Substitutions in a nanobody directed at a bacterial dihydroneopterin aldolase/epimerase

The target was a bacterial dihydroneopterin aldolase/epimerase domain-containing protein.

Target sequence: MEYLRLKGISRRVHIGLGSEKLKRVRIVVDVEMGVDAGEIGKTDDLSKGIDYRELHKEIFEEMDGEYTTIEALGYHIFQRIKDKFSPQHLSVIVKKPYPPLEGEVESAEVEFRL

Starting nanobody sequence, numbered sequentially: DVQLVESGGGLVQPGGSLRLSCAASGRSFSNDVVGWFRQAPGKAREFVVAIIGEVIASDAVSLEGRFTISRDNAKNTVYLQINSLRPEDTAVYYCASYRPGGDLGLLAEAGYDYWGQGTLVTVSS

All structures and binding effects were computed predictions, and none was measured experimentally.

The first mutant combined Val55Glu in CDR2 with Leu104Lys, Leu106Lys and Leu107Arg in CDR3. Val55 had rested against target Tyr75, Phe78 and Phe112, while the leucines together covered target Glu71, Ala72, Tyr75, Val110 and Phe112. After these substitutions, the predicted affinity was far lower than that of the starting design, which remained the current lead. No reliable binding mode emerged, probably because charged groups were poorly suited to this largely nonpolar surface.

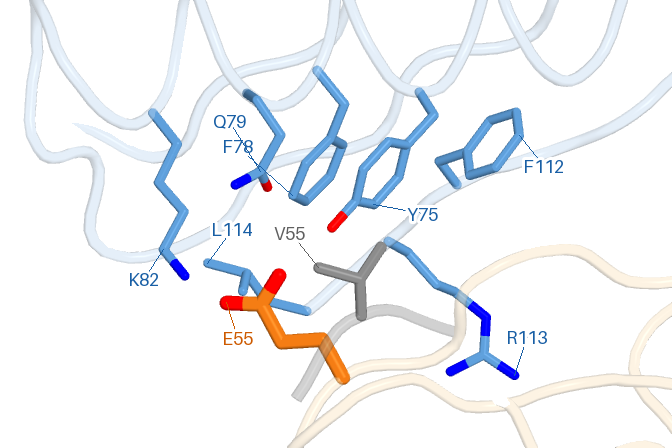
Val55Glu overlaid on the earlier pose near target Tyr75, Phe78 and Phe112, with the old side chain gray, the new one orange and target residues blue. These views use one predicted model apiece and draw its polar contacts as dashes; a bond that most other predictions lack is treated as absent in the text.

Val55Met, Ser58Arg, Asp103Tyr and Leu107Asn were tested together. Val55 had touched the target's aromatic patch, Ser58 had paired with the backbone of target Glu111, Asp103 had hydrogen-bonded to target Thr68, and Leu107 had contacted target Glu71 and Val110. The computed affinity conferred by this set trailed that of the current lead by a wide margin. The complex could not be modelled with confidence; crowding and loss of a nonpolar contact were both plausible causes.

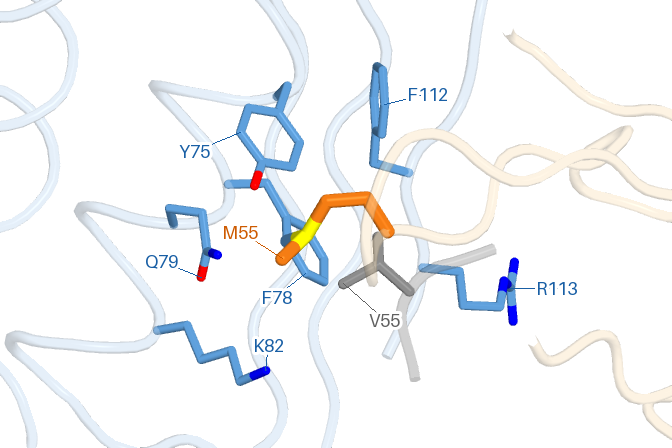
Val55Met beside target Tyr75, Phe78 and Phe112.

Gly102Arg replaced a CDR3 glycine that had no persistent contact with the target. In predicted binding, the advantage went to the mutant, which became the current lead. Arg102 formed a backbone hydrogen bond to target His76. This added attachment to the target helix, perhaps with reduced loop flexibility, may have accounted for the gain.

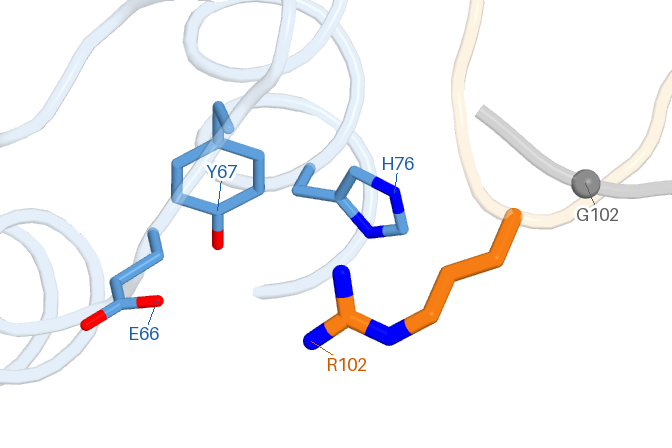
Gly102Arg near target Glu66, Tyr67 and His76, with the earlier binder overlaid on the new pose.

The next mutant carried Ile56Thr, Ser58Asp, Asp59Asn and Gly105Leu. Ile56 had met target Arg113 through both backbone and side chain, and Ser58 had paired with target Glu111. Asp59 had only grazed target Glu109, as Gly105 had target Thr69 and Glu71. With these substitutions, the nanobody was predicted to rank below the current lead. The backbone bonds survived, but Thr56 lost the side-chain contact and Leu105 made only glancing ones. Asp58 formed a salt bridge to target Arg113, possibly offset by repulsion from nearby target Glu111.

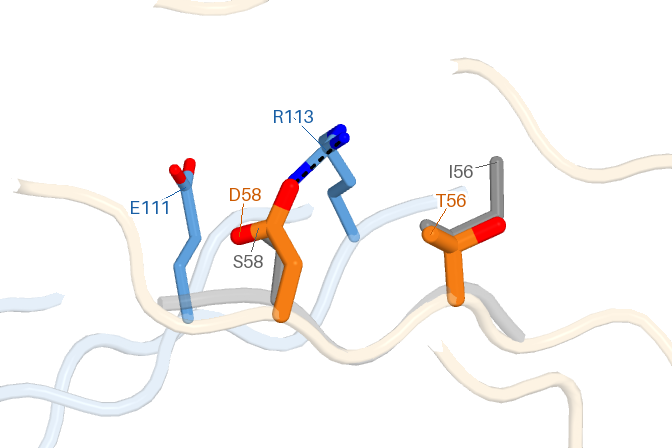
Ser58Asp and Ile56Thr opposite target Glu111 and Arg113.

Asp59Asn was then examined alone, removing a negative charge that had lightly touched target Glu109. The modelled affinity stayed about where it was, and the substitution was not retained. Asn59 merely brushed target Glu109 and Val110, suggesting that the preceding loss had arisen from the other substitutions.

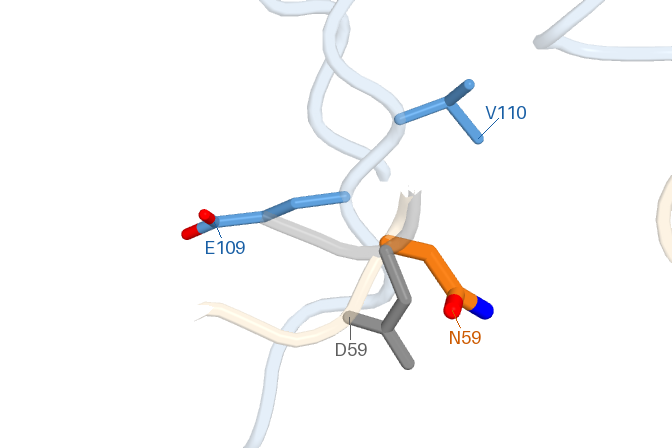
Asp59Asn near target Glu109 and Val110.

Leu106Val shortened a CDR3 side chain that had lain against target Glu71 and Phe112. After this substitution, the predicted affinity was lower than that of the current lead. Val106 kept the backbone hydrogen bond to target Glu71 but lost both packing contacts, so nonpolar character without the reach of leucine appeared insufficient.

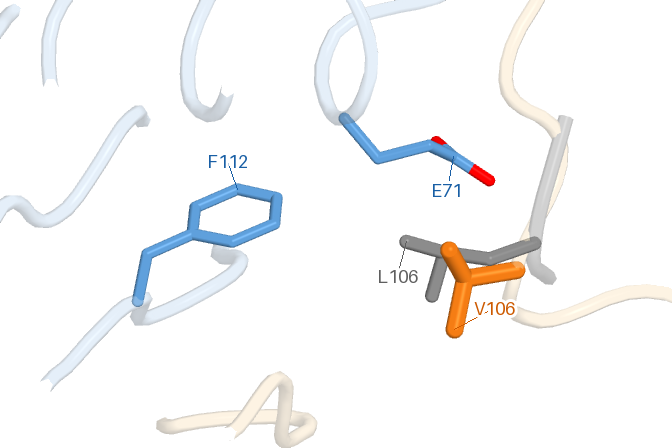
Leu106Val beside target Glu71 and Phe112.

Ser58Gly and Arg102Glu altered residues that had made backbone hydrogen bonds to target Glu111 and His76, respectively. The expected affinity conferred by the pair fell far short of that of the current lead. Gly58 preserved its bond, whereas Glu102 made no lasting contact. The lost attachment, the charge reversal and a more flexible CDR2 strand could each have contributed.

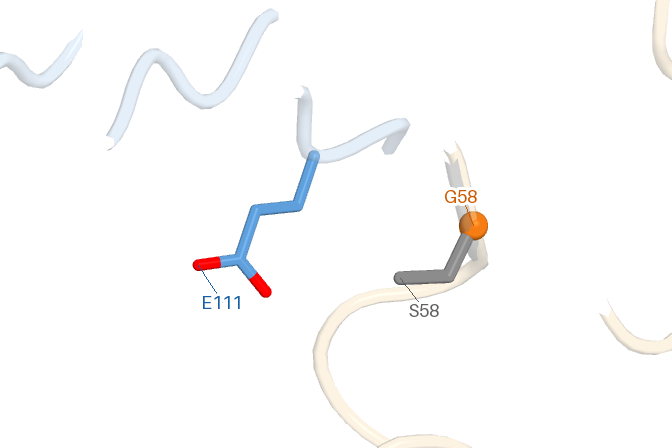
Ser58Gly opposite target Glu111.

Leu104Lys was paired with Leu106Ile. Leu104 had covered target Ala72 and Tyr75 and made a backbone hydrogen bond to target Thr69, while Leu106 had contacted target Glu71 and Phe112. The computed comparison strongly favored the current lead. The mutant had no dependable placement, consistent with a cost for burying lysine against the helix, although the altered branching at position 106 might also have mattered.

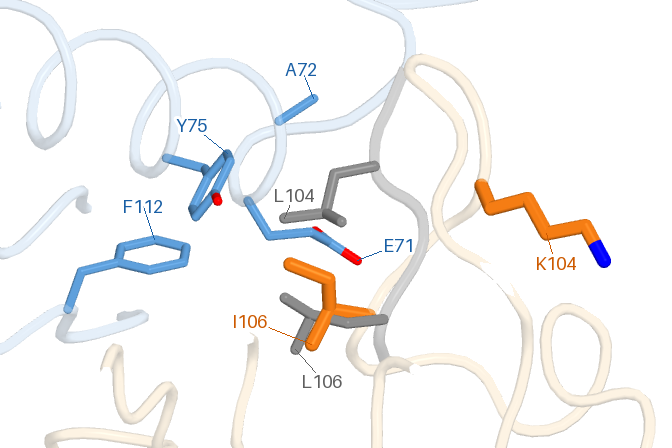
Leu104Lys and Leu106Ile with target Glu71, Ala72, Tyr75 and Phe112.

Another mutant combined Ala57Val, Ser58Thr, Arg102Lys and Asp103Glu, at positions that had engaged target Phe112, Glu111, His76 and Thr68, respectively. With these substitutions, the nanobody was expected to rank below the current lead. Both CDR2 residues kept their contacts, but Lys102 and Glu103 disengaged. The loss therefore probably arose in CDR3, where conserving charge did not conserve the interactions.

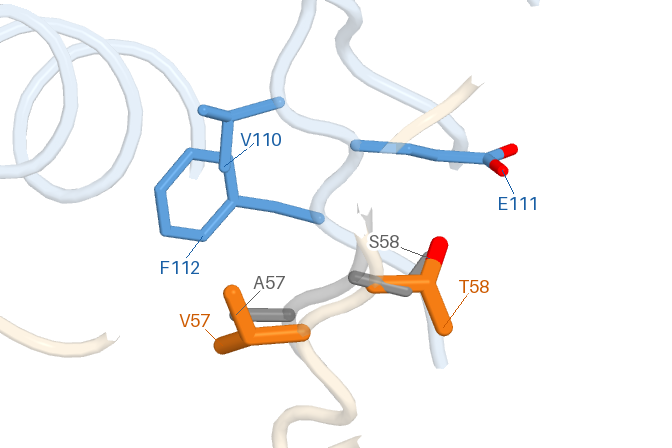
Ala57Val and Ser58Thr along target Val110, Glu111 and Phe112.

Ile56Phe and Asp103Asn changed residues that had each touched and hydrogen-bonded to the target, at Arg113 and Thr68, respectively. With this pair, the predicted affinity fell sharply. No well-defined complex was obtained, so contacts could not apportion the loss between the added ring and the removed charge.

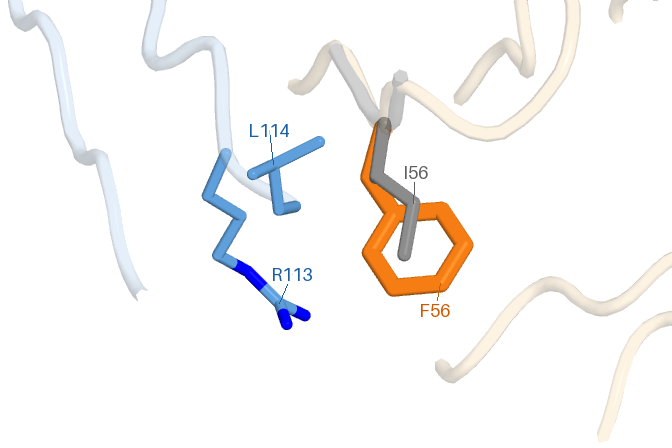
Ile56Phe near target Arg113 and Leu114.

Ile56Val and Leu107Ile reshaped two aliphatic side chains, the former previously against target Arg113 and the latter against target Glu71 and Val110. After these substitutions, the computed affinity was much lower than that of the current lead. Backbone hydrogen bonds persisted, but Val56 lost its packing with target Arg113 and Ile107 lost that with target Val110. Side-chain shape seemed important at one or both sites.

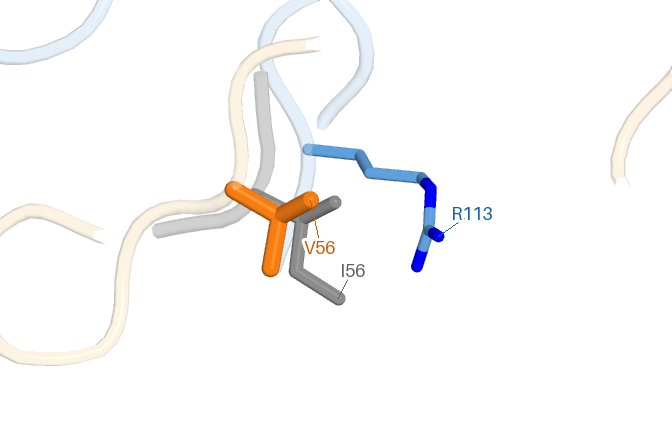
Ile56Val beside target Arg113.

Ile56Leu moved the branch point of the side chain lying along target Arg113. The predicted affinity conferred by this substitution trailed that of the current lead. Leu56 retained only the backbone hydrogen bond. Isoleucine may have fitted better, or its beta branching may have supported the extended CDR2 conformation.

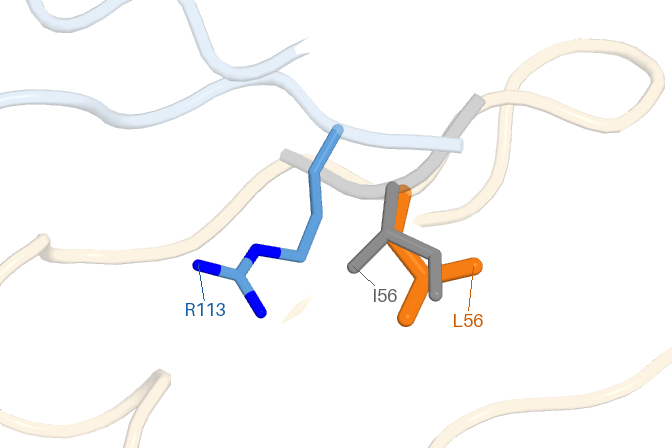
Ile56Leu beside target Arg113.

Ile56Phe was next tested alone at the same contact with target Arg113. In modelled binding, the current lead held a large advantage. Phe56 kept both the backbone bond and the side-chain contact, so the contacts did not explain the result. This substitution could nevertheless have accounted for much of the loss seen when it accompanied Asp103Asn.

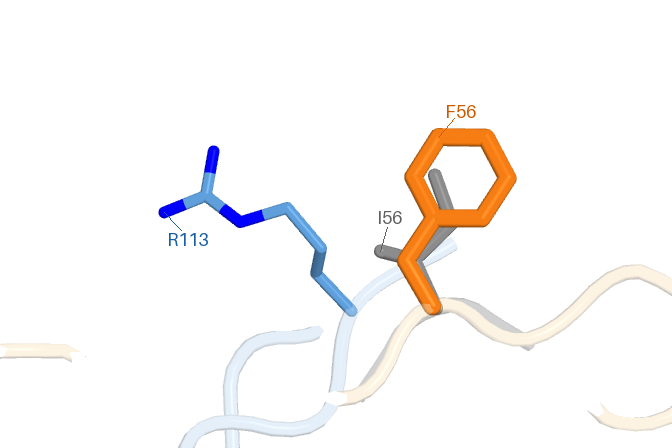
Ile56Phe beside target Arg113.

Val55Gln and Leu106Asn introduced amides where Val55 had met target Tyr75, Phe78 and Phe112 and Leu106 had met target Glu71 and Phe112. With these substitutions, the nanobody was predicted to rank far below the current lead. Its position on the target was uncertain, and the aromatic patch probably offered little compensation for stripping water from polar groups, even uncharged ones.

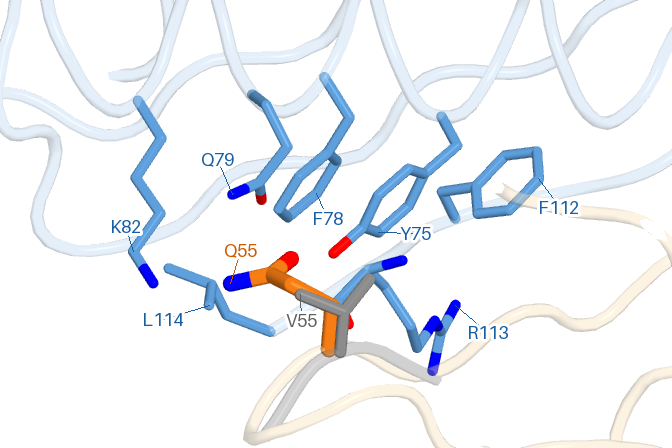
Val55Gln overlaid on the earlier pose near target Tyr75, Phe78 and Phe112.

Ser58Arg was combined with Pro100Leu, Gly101Thr and Gly105Asn. Ser58 had paired with the backbone of target Glu111, Pro100 and Gly101 had made no stable contacts, and Gly105 had skimmed target Thr69 and Glu71. With this set, the predicted affinity rose, and the mutant became the current lead. Arg58 kept the backbone bond and added packing and a salt bridge with target Glu111, despite lying near the like charge of target Arg113. Asn105 settled against target Thr69, Leu100 grazed target Tyr75, and Thr101 remained unengaged. Elsewhere, binder Ala60 gained packing with target Glu109, while Ile56 lost its packing with target Arg113. The new contacts at positions 58 and 105 plausibly helped, but no substitution was isolated, and Ser58Arg had also appeared in an unfavorable combination.

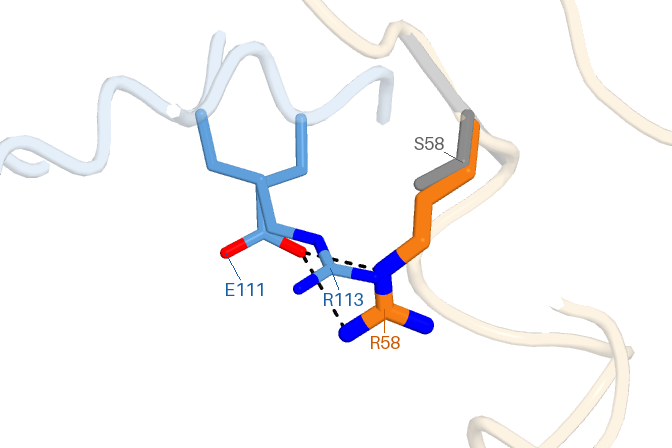
Ser58Arg opposite target Glu111 and Arg113.

Arg58Pro and Asn105Arg replaced the residues now contacting target Glu111 and Thr69. After these substitutions, the expected affinity was far lower than that of the current lead, and no convincing bound arrangement was found. Proline lacks an amide hydrogen and cannot form a salt bridge, so it probably disrupted pairing with the target strand, though a contribution from Arg105 was not excluded.

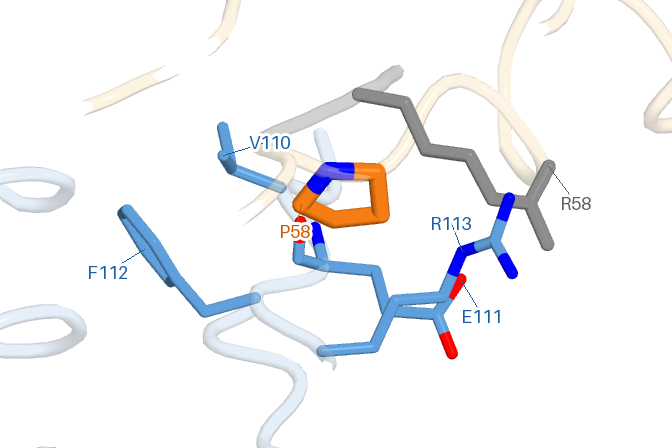
Arg58Pro overlaid on the earlier pose along target Val110, Glu111, Phe112 and Arg113.

Asp59Arg and Tyr112Trp changed a binder residue that had lightly touched target Glu109 and a CDR3 residue with no consistent target contact. The computed affinity conferred by the pair exceeded that of the current lead, and both were carried forward. Arg59 still only grazed target Glu109, Trp112 made no lasting contact, and binder Val61 lost its packing with that glutamate. The contacts thus did not explain the gain; longer-range attraction to the acidic target strand was one possibility.

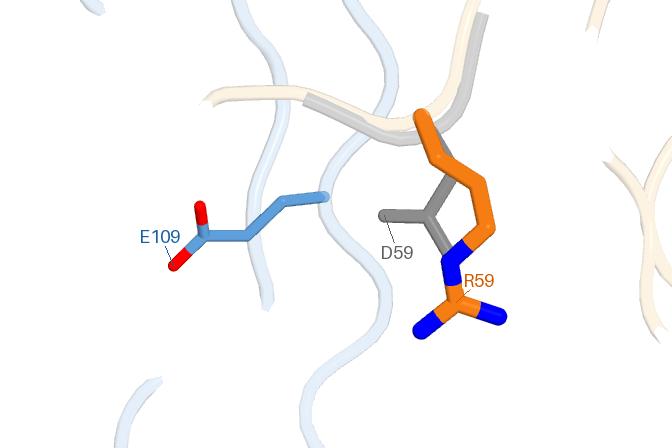
Asp59Arg near target Glu109.

Arg59Tyr was paired with Leu104Ile. Arg59 had brushed target Glu109, while Leu104 had nestled against target Ala72, Tyr75 and Phe112. Predicted binding heavily favored the current lead. The mutant could not be placed reliably, perhaps because isoleucine fitted the leucine site poorly, although removal of the positive charge may also have counted.

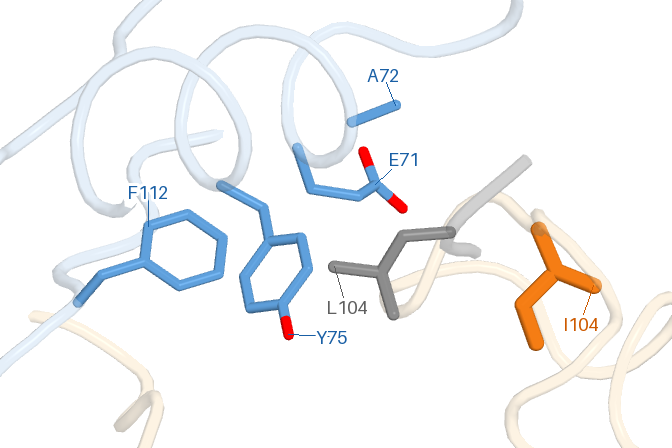
Leu104Ile overlaid on the earlier pose near target Glu71, Ala72, Tyr75 and Phe112.

The best design overall carried Ser58Arg, Asp59Arg, Pro100Leu, Gly101Thr, Gly102Arg, Gly105Asn and Tyr112Trp. It was predicted to bind far better than the starting nanobody, and its interface was modelled with confidence.

Final sequence: DVQLVESGGGLVQPGGSLRLSCAASGRSFSNDVVGWFRQAPGKAREFVVAIIGEVIARRAVSLEGRFTISRDNAKNTVYLQINSLRPEDTAVYYCASYRLTRDLNLLAEAGWDYWGQGTLVTVSS

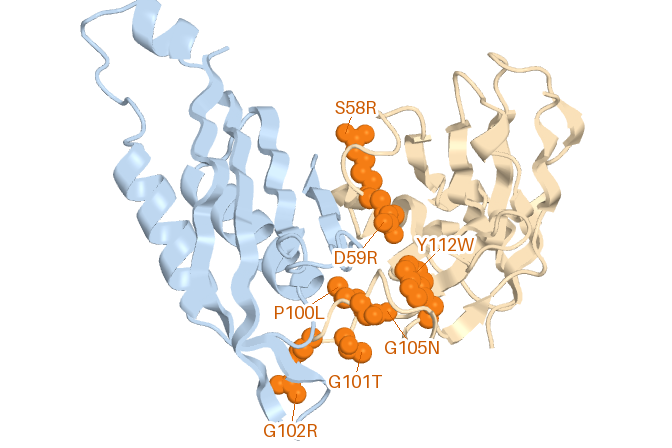
The final complex, with the target pale blue, the binder pale orange and side chains differing from the start shown as orange spheres.

Taken together, the predictions favored a binder that paired the backbone of CDR2 positions 56 and 58 with target Arg113 and Glu111 and covered the adjoining helix and strand with nonpolar side chains. Binder Ile52, Val55, Ala57, Leu104, Leu106 and Leu107 supplied that cover, centered on target Tyr75 and Phe112. Single substitutions supported isoleucine at position 56, leucine at 106 and arginine at 102. Support for Arg58 and Arg59 near the target's strand glutamates, Asp103 against target Thr68 and Asn105 against target Thr69 came only from combinations. The predictions disfavored mutants that put charged or polar residues at binder positions 55, 104, 106 or 107, or proline, glycine or aspartate at 58. Even modest changes in the length or branching of the aliphatic side chains at 56 and 106 lowered predicted binding, whereas the gains came from substitutions around an unchanged nonpolar core.